# Remodelling a nanobody interface on a conserved *Lactobacillaceae* protein

## The target and the starting nanobody

The target was a conserved cytosolic protein from *Lactobacillaceae*, and the sequence studied may be only one domain of it.

Target sequence: MNNYSYPIFPDWSKEELMDMMALYNAVESAYEDANGVNAEKVVKLYNRFREINPAKMEQKQIDRDFQNISDYSIYKTFQAATKAKTKNIRM

The binder was a nanobody, a single antibody domain that meets its target mainly through three loops, CDR1, CDR2 and CDR3. Residues were numbered sequentially along the chain shown, not by an antibody scheme.

Starting nanobody: QVQLVESGGGLVQAGASLRLSCAASGSTLLIYLGRMGWYRQAPGKQRELVAAIDWLFGDTNYADSVKGRFTISRDRAKNMVYLQMNSLKPEDTAVYYCNFRVIIFGTIYESWGQGTQVTVSS

Computed backbone of the complex, before any changes:
Amino acid sequence: MNNYSYPIFPDWSKEELMDMMALYNAVESAYEDANGVNAEKVVKLYNRFREINPAKMEQKQIDRDFQNISDYSIYKTFQAATKAKTKNIRM
Amino acid sequence: QVQLVESGGGLVQAGASLRLSCAASGSTLLIYLGRMGWYRQAPGKQRELVAAIDWLFGDTNYADSVKGRFTISRDRAKNMVYLQMNSLKPEDTAVYYCNFRVIIFGTIYESWGQGTQVTVSS
């Protein structure tokens, strides 16, 4: 069993946790899925991620921790999504 | 896991409408993260995607053969997915399957319903 220790903060509500898991899953899809992931979905989930974690240091910590575990960058995926010329993006 | 139950198939005349329903149950997290859709399989043909919808975001995609005629939608409160099929043609005759799919940690979680027959007579 692969143990991805996704960054989880105990202060998150159930709905916040589910939205963070959705962001992590969307980023994973951008790197792994041959069809990529919907760019607008990534932007919406990233904006939600900033609402859940308004402190920039926390955002950077989450991105670093996620990248250390997965090799995938939340921020770079978001940047690609904002510049997308197509419905889906791939990383 | 996620279980799927379809309903709403039947025999109709060309040009008529039909609405398929799919009830999802099981893991709340998997359903939240996943994509649901409809595939169809006519006799002697491979199963093909008809329409899909992302559960959380709600974006949709359709096979070219059904664009403008079919509409996929979901009701998140009832854990339901619907396929509204308008302007039906004999070539739409197939068994229609509800599908759920998500990839988490590289593992594919996928479920299929048992299928519902749609027959369109000329």

Structures and binding effects alike were computed by a structure prediction model, not measured, so whether any of these nanobodies really binds is unknown.

The site on the target was mostly helical. One stretch, from M18 to E32, offered methionines and A22 at one end and the acidic residues E28 and E32 at the other. A second, from E40 to L45, carried the lysines K41 and K44. Loops completed the site, with Y4, S5 and Y6 near the start of the chain, D33 and N38 between the helical stretches, and D71 and Y72 just after S70.

In the starting model, each binder loop had its own share of this surface. In CDR1, L29 and Y32 lay against M18, and L33 against M21 and A22. In CDR2, D54 formed a salt bridge with the target's K41, while F57 rested among N38, E40, K41 and K44. In CDR3, F105 sat against Y4 and Y6, and the backbone of I103 hydrogen-bonded to N25. Each mutant below was built on the running best, the strongest predicted design up to that point.

## CDR1 and CDR3, from M21 to Y72

The first mutant combined L33M in CDR1 with G106K in CDR3. The modelled interaction became stronger, and this mutant became the running best. L33 had rested on the target's M21 and A22; M33 kept both and also reached N25. G106 had offered only a backbone hydrogen bond to E28. K106 retained that bond, and its side chain added a salt bridge with D71, a hydrogen bond to the backbone of S70, and packing against Y4, S70 and Y72. A positive charge probably suited this acidic neighbourhood, although the gain belonged to the pair and could not be divided between them.

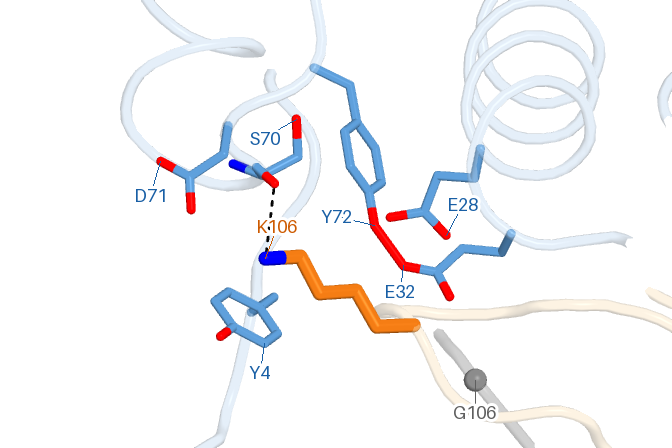
Close-up of G106K, with the old side chain in gray, the new one in orange and the target's Y4, E28, E32, S70, D71 and Y72 in blue. These views use one predicted model apiece and draw its polar contacts as dashes; only those that persist from model to model count as bonds in the text.

The next mutant carried M33N and K106W together. Its modelled interaction was far weaker, and the running best was kept. M33 had been lying against M21, A22 and N25, while K106 had bridged to D71 and bonded to S70. With both replaced, the model no longer placed either residue with confidence, so no new contacts could be read. Losing the lysine's charge beside D71 may have contributed, but the mutant did not separate that from the change to a polar side chain at position 33.

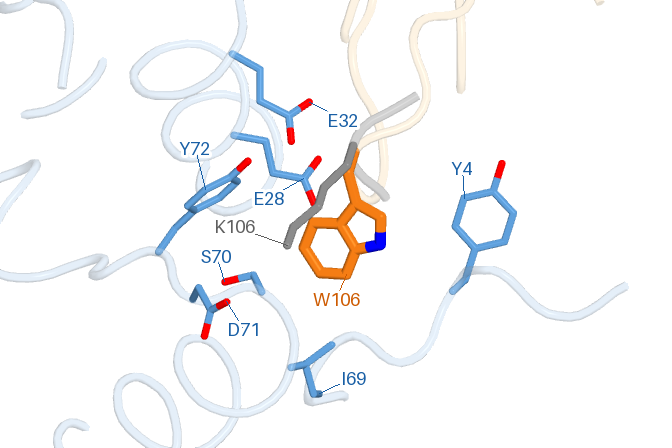
Close-up of K106W, with the target's Y4, E28, E32, I69, S70, D71 and Y72.

M33T was then paired with D54L, a replacement in CDR2. Here too the modelled interaction weakened greatly, and the running best stood. The threonine took the place of a longer, less polar side chain facing M21, A22 and N25; the leucine replaced the aspartate that had held K41 in a salt bridge. Neither new residue was confidently positioned. An uncharged leucine cannot form a salt bridge with K41, which is a likely part of the loss, but the share due to T33 remained unknown.

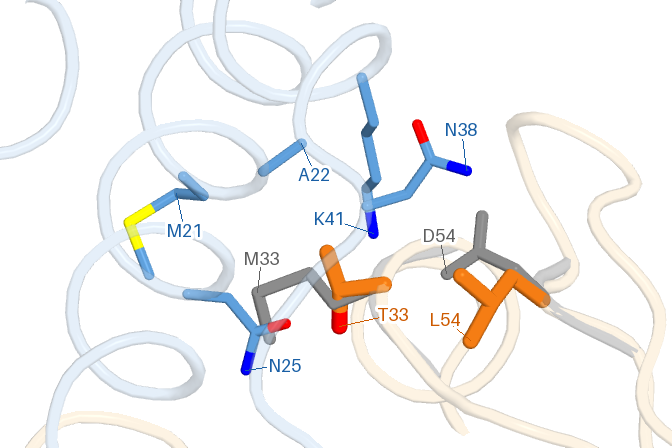
Close-up of M33T and D54L, laid onto the pose of the earlier design, with the target's M21, A22, N25, N38 and K41.

K106M tested position 106 alone. The modelled interaction became far weaker, and K106 was retained. Methionine is also long and flexible, but it has no charge. The salt bridge with D71 and the hydrogen bond to the backbone of S70 both disappeared, as did the packing on Y4, S70 and Y72. M106 lay against E32 instead, and its backbone hydrogen bond passed from E28 to E32. The likeliest reason is the loss of positive charge beside acidic residues, since length alone did not preserve the lysine's contacts.

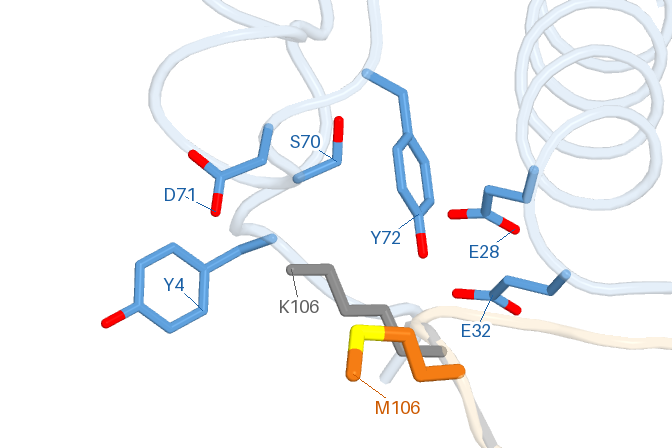
Close-up of K106M, with the target's Y4, E28, E32, S70, D71 and Y72.

## The lysine helix, D33 and the methionines

In CDR2, F57 was exchanged for histidine. This single replacement, F57H, left the modelled interaction far weaker, and the running best did not change. The phenylalanine had rested against N38, E40, K41 and K44, a polar-looking group whose lysines nevertheless have long hydrocarbon stems. H57 had no confidently modelled position there. Histidine is a smaller and more polar ring, and probably gave up much of the greasy surface that F57 had offered.

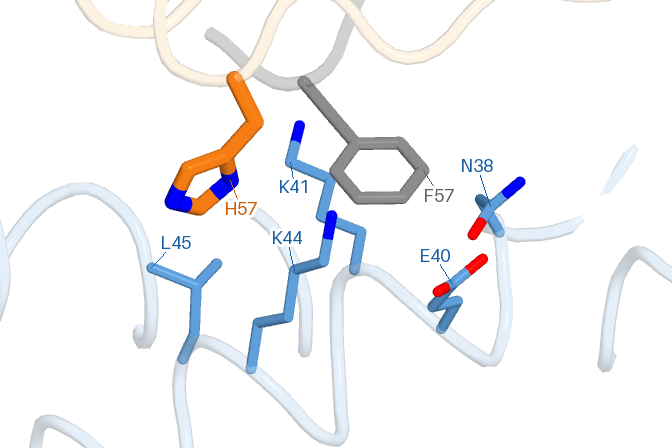
Close-up of F57H, with the target's N38, E40, K41, K44 and L45.

R101I, near the beginning of CDR3, came next. It made the modelled interaction weaker, though not drastically so, and R101 stayed. The arginine had formed a salt bridge with the target's D33. Isoleucine made no steady contact with the target at all. The simplest inference is electrostatic: an uncharged side chain could not replace the attraction between the arginine and the aspartate.

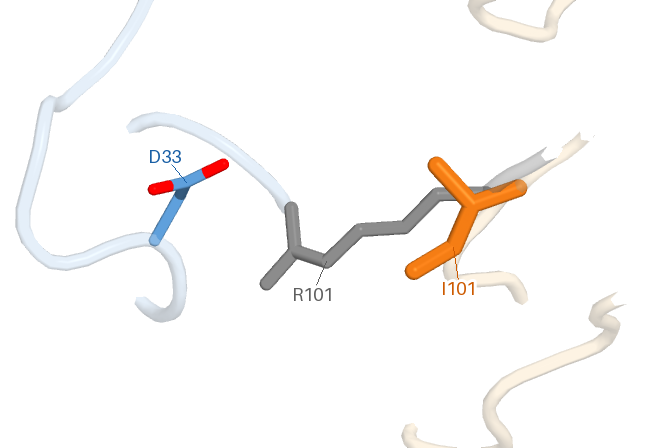
Close-up of R101I, with the target's D33.

Attention then turned to CDR1 and the replacement L29Y. The modelled interaction again grew weaker, and the mutant was set aside. L29 had been nestled against both M18 and M21, whereas Y29 kept only M18. Elsewhere, I104 gained packing on Y6 while F105 lost its contact with Y4, so the change was felt in CDR3 as well. Tyrosine is bulkier and more polar than leucine, which may have made it a poorer partner for the methionines.

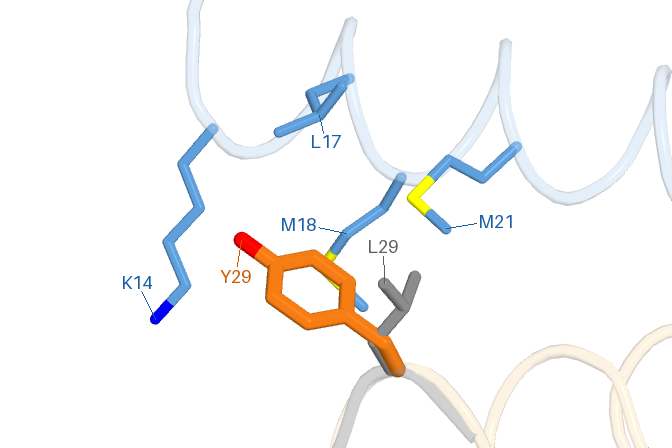
Close-up of L29Y, with the target's K14, L17, M18 and M21.

Another mutant joined Y32G in CDR1 to I103F in CDR3. The result was a far weaker modelled interaction, and neither replacement was carried forward. Y32 had packed on M18 and A22 and hydrogen-bonded to D19. I103 had packed on S29, E32 and D33, with its backbone hydrogen-bonded to N25. The model could not place G32 or F103 confidently. Glycine has no side chain with which to replace the tyrosine's contacts, a probable cost, but the effect of the larger F103 could not be isolated.

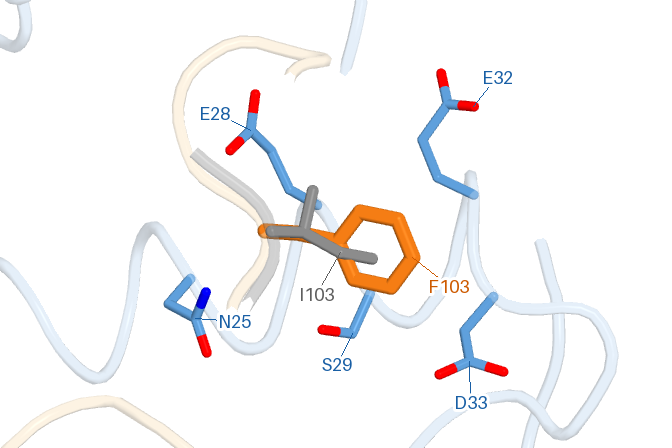
Close-up of I103F, with the target's N25, E28, S29, E32 and D33.

D54Y returned to the aspartate opposite K41, this time without a second replacement. The modelled interaction was far weaker, so D54 remained in the running best. The aspartate's packing and salt bridge with K41 gave way to a tyrosine with no confident placement. Because tyrosine carries no negative charge to pair with the lysine, loss of that attraction is the most direct explanation. It is also consistent with the outcome of the earlier mutant that contained D54L.

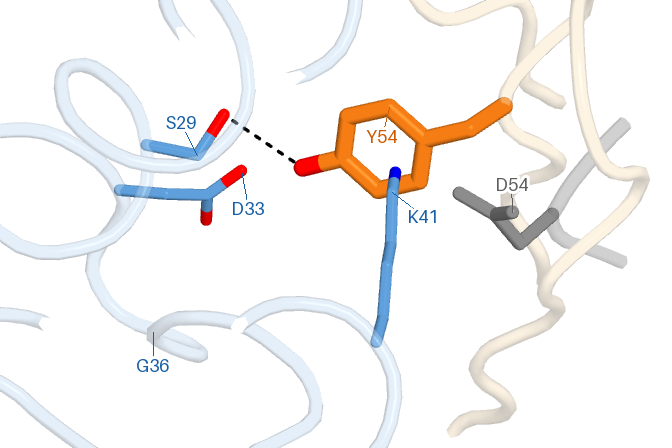
Close-up of D54Y, with the target's S29, D33, G36 and K41.

## Around Y6 and across CDR2

The replacement I104F was made in CDR3, next to F105. The modelled interaction became stronger, and F104 entered the running best. The visible change was small. I104 had only lightly touched the target's Y6 and E28; F104 touched them just as lightly and also reached M21. The phenylalanine's larger nonpolar surface may have helped, but such faint contacts did not fully account for the improvement.

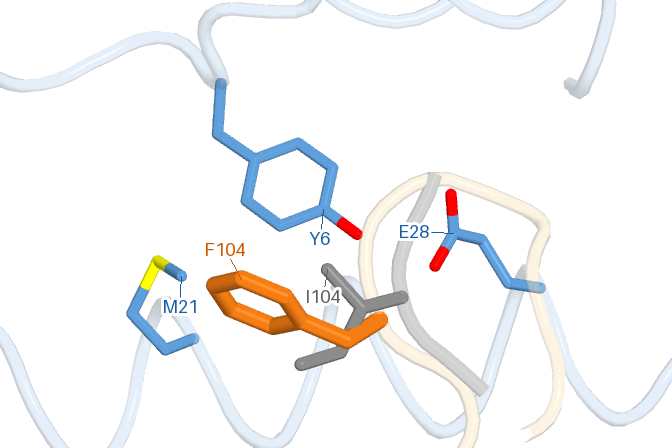
Close-up of I104F, with the target's Y6, M21 and E28.

Two neighbours in CDR2 were replaced together, L56M and F57R. The modelled interaction fell far below that of the running best, which was kept. L56 had made only slight contact with A22 and L45, whereas F57 was firmly seated among N38, E40, K41 and K44. Neither M56 nor R57 was modelled with confidence. Placing a positively charged arginine near K41 and K44 probably introduced repulsion, though the contribution of M56 was not tested separately.

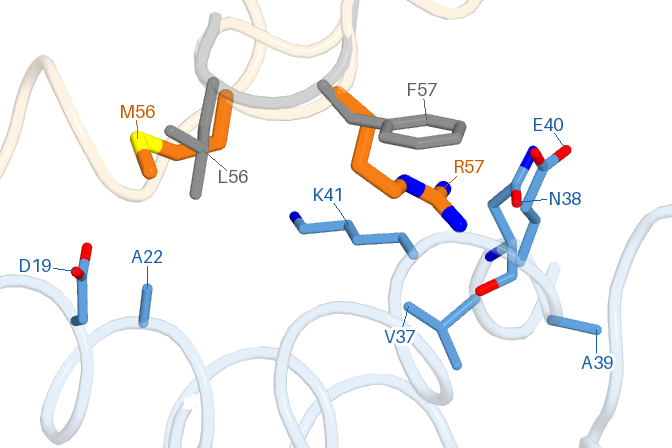
Close-up of F57R and L56M, laid onto the pose of the earlier design, with the target's D19, A22, V37, N38, A39, E40 and K41.

With phenylalanine now at position 104, the replacement F104L was tried. The modelled interaction was essentially unchanged, and F104 was retained. Leucine packed more definitely on Y6 but lost the light touches on M21 and E28. Both side chains are nonpolar, which may be why the model treated them as near equivalents. An aromatic ring was therefore not strictly required here.

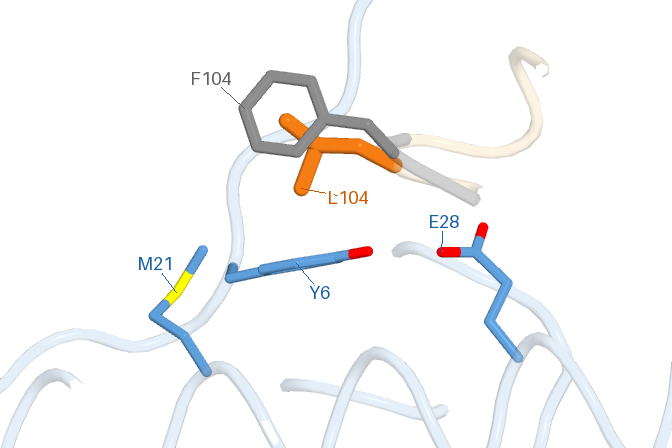
Close-up of F104L, with the target's Y6, M21 and E28.

W55L altered a CDR2 residue beside D54. The modelled interaction became stronger, and L55 joined the running best. The contacts gave no explanation: neither W55 nor L55 held any steady contact with the target. The benefit may have been indirect, but nothing in the modelled interface showed how.

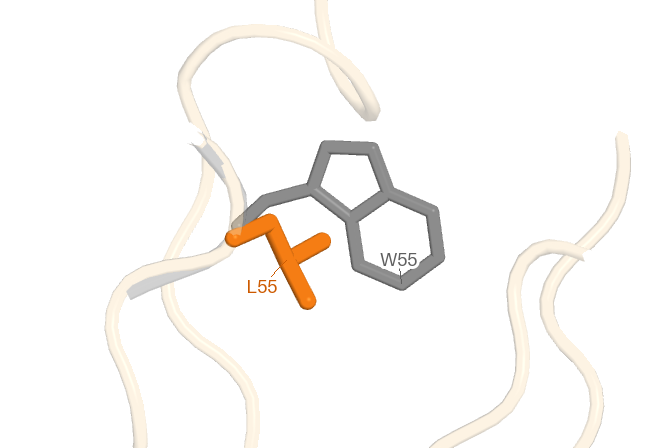
Close-up of W55L, where no target residue was close enough to be drawn.

## CDR3 and CDR2 against the helices

I103L and F104R formed the next mutant. Its modelled interaction was far weaker, and the running best remained in place. L103 preserved the backbone hydrogen bond to N25 but packed on E32 and D33 rather than E28. R104 made only light contact with Y6, M21, N25 and E28. Further away, F57 gave up N38 and E40 for L45, F105 lost S5, and the backbone of K106 gained a hydrogen bond to E32. A charged arginine may have been poorly suited to a place where nonpolar side chains had served, but this mutant alone could not assign the loss.

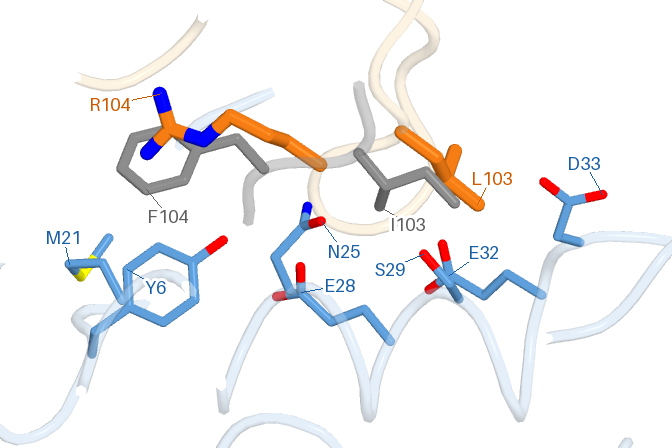
Close-up of I103L and F104R, with the target's Y6, M21, N25, E28, S29, E32 and D33.

I103L was then made by itself. The modelled interaction stayed about the same, and I103 was kept. L103 held the backbone hydrogen bond to N25 and packed on E28 and E32, while F105 lost its contact with S5. Leucine and isoleucine are similar in size and both nonpolar, which fits the small effect. The comparison also shifted suspicion for the preceding loss towards R104, or towards its combination with L103.

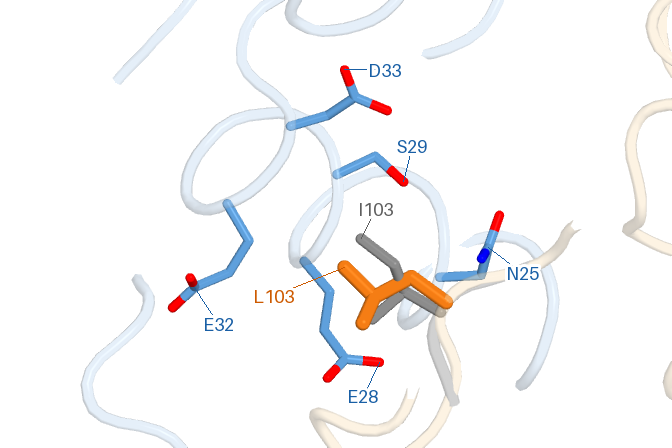
Close-up of I103L, with the target's N25, E28, S29, E32 and D33.

The following mutant brought together L29W in CDR1 and K106N in CDR3. Its modelled interaction was far weaker, and both original residues stayed. L29 had rested on M18 and M21. K106, in the running best of this stage, packed on S70 and Y72, bonded to the backbone of S70, and kept its own backbone bond to E28; the salt bridge with D71 was no longer among its modelled contacts. Neither W29 nor N106 was placed with confidence. Asparagine is shorter than lysine and uncharged, a plausible disadvantage near these acidic residues, but the bulky W29 may also have contributed.

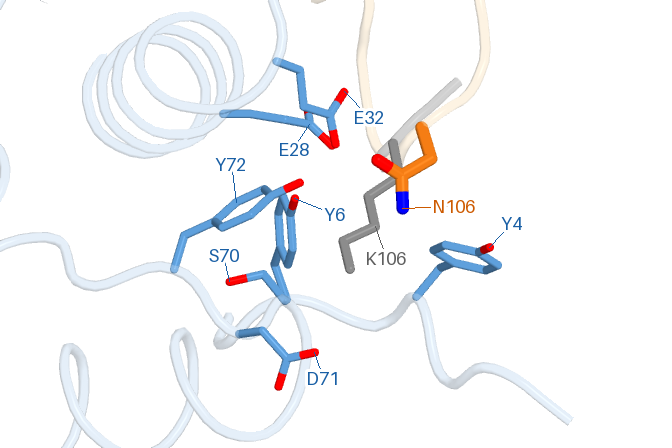
Close-up of K106N, with the target's Y4, Y6, E28, E32, S70, D71 and Y72.

D59V probed the CDR2 aspartate facing N38. The modelled interaction weakened greatly, and D59 was retained. The direct contact looked much the same, since both residues packed on N38. The difference appeared at F57, which left N38 and E40 and moved onto L45. Valine lacks the polar, charged group of aspartate and may have suited the polar N38 less well, but the contacts did not fully explain so large a loss.

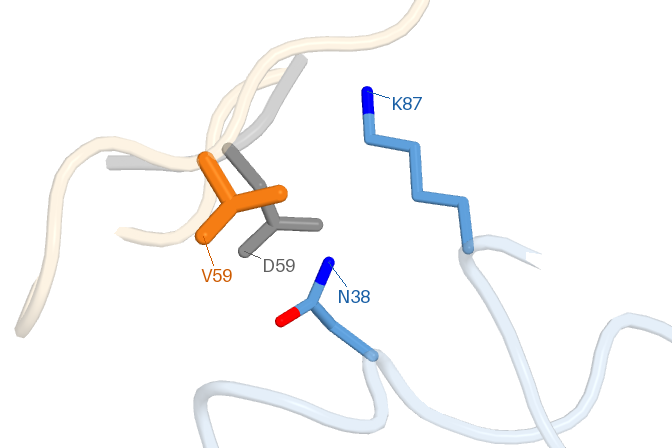
Close-up of D59V, with the target's N38 and K87.

M33V and K106W were combined in another mutant. The modelled interaction was again far weaker, leaving the running best as it was. V33 kept A22 and N25 but lost M21. W106 was clearly placed this time, packing on E32, I69, S70 and Y72 and hydrogen-bonding to E32, yet the lysine's bonds to E28 and to the backbone of S70 were gone. F104 gained N25, and F105 lost Y4. Broad aromatic packing apparently did not compensate for the missing positive charge, although the shorter V33 may have shared in the loss.

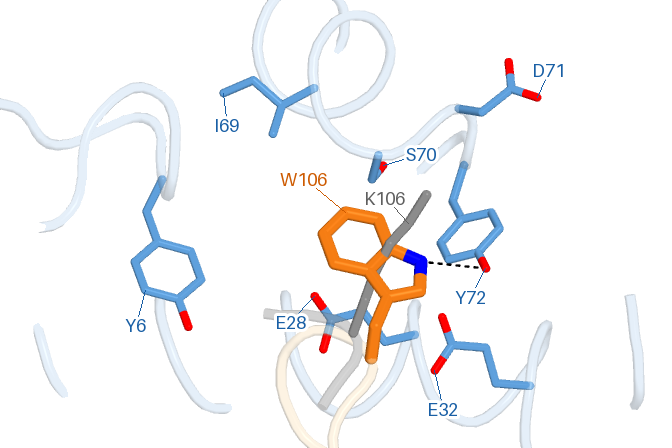
Close-up of K106W, with the target's Y6, E28, E32, I69, S70, D71 and Y72.

F57N and F104Y made up the next mutant. The modelled interaction was far weaker, and neither replacement was adopted. N57 formed a hydrogen bond to N38 and still packed on K41, but lost E40 and K44. Y104 exchanged its light touches on M21 and E28 for packing on Y4. L56 gained K41 and L45, while F105 lost S5. Asparagine's small, polar side chain probably could not replace the nonpolar surface of F57, but the part played by Y104 was not resolved.

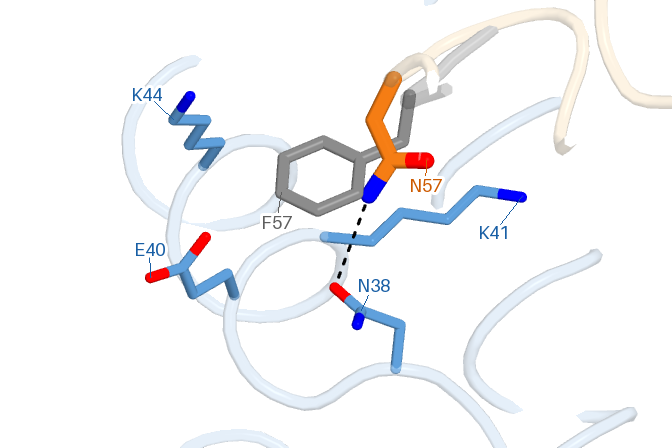
Close-up of F57N, with the target's N38, E40, K41 and K44.

## The complete interface

That was the last mutant, and the overall best was the running best established with W55L. It differed from the starting nanobody by L33M, W55L, I104F and G106K, and its modelled interaction was far stronger than the starting one.

Final nanobody: QVQLVESGGGLVQAGASLRLSCAASGSTLLIYMGRMGWYRQAPGKQRELVAAIDLLFGDTNYADSVKGRFTISRDRAKNMVYLQMNSLKPEDTAVYYCNFRVIFFKTIYESWGQGTQVTVSS

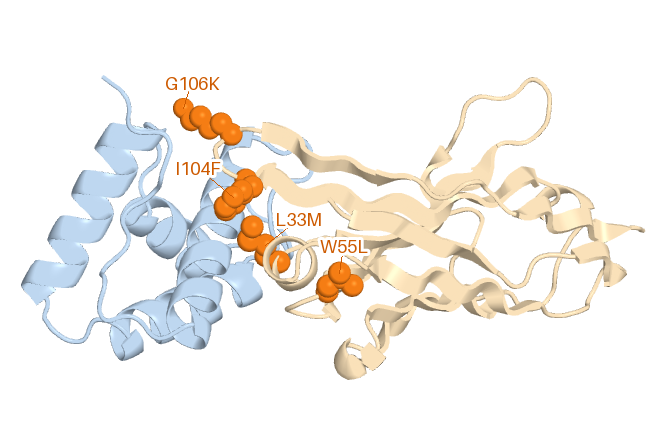
The whole final complex, with the target in pale blue, the binder in pale orange and the side chains that differ from the start as orange spheres.

## What this target wants from a binder

The predictions favored a binder that matched a few distinct chemical patches. Beside the target's acidic residues and S70, they favored lysine at position 106. Replacing it with methionine alone was very costly, and the mutants containing tryptophan or asparagine there also did badly, though those carried second replacements. Arginine at 101, opposite D33, was likewise preferred to isoleucine.

Facing K41, the predictions favored a negative charge at position 54, where tyrosine alone was poorly tolerated. Next to it, F57 appeared to need a large nonpolar ring. Histidine alone failed to replace it, and arginine and asparagine fared no better within pairs. D59 was also worth keeping, for reasons the contacts only partly revealed.

Against M18 and M21, leucine at position 29 was preferred to tyrosine. Methionine at 33 belonged to the best design, and its polar or shorter replacements appeared only in weakened pairs, so its own importance is less certain. The same caution applies to Y32, which was changed only alongside I103.

Positions 103 and 104 were more permissive. Isoleucine and leucine were nearly interchangeable at 103, as were phenylalanine and leucine at 104, where arginine and tyrosine occurred only in much weaker pairs. Position 55 was a reminder that a residue without steady target contact can still affect the prediction.

Overall, the predictions favored keeping charges opposite their partners and nonpolar bulk at F57, and avoiding uncharged replacements for K106 or D54. Whether these preferences hold for real binding remains to be tested.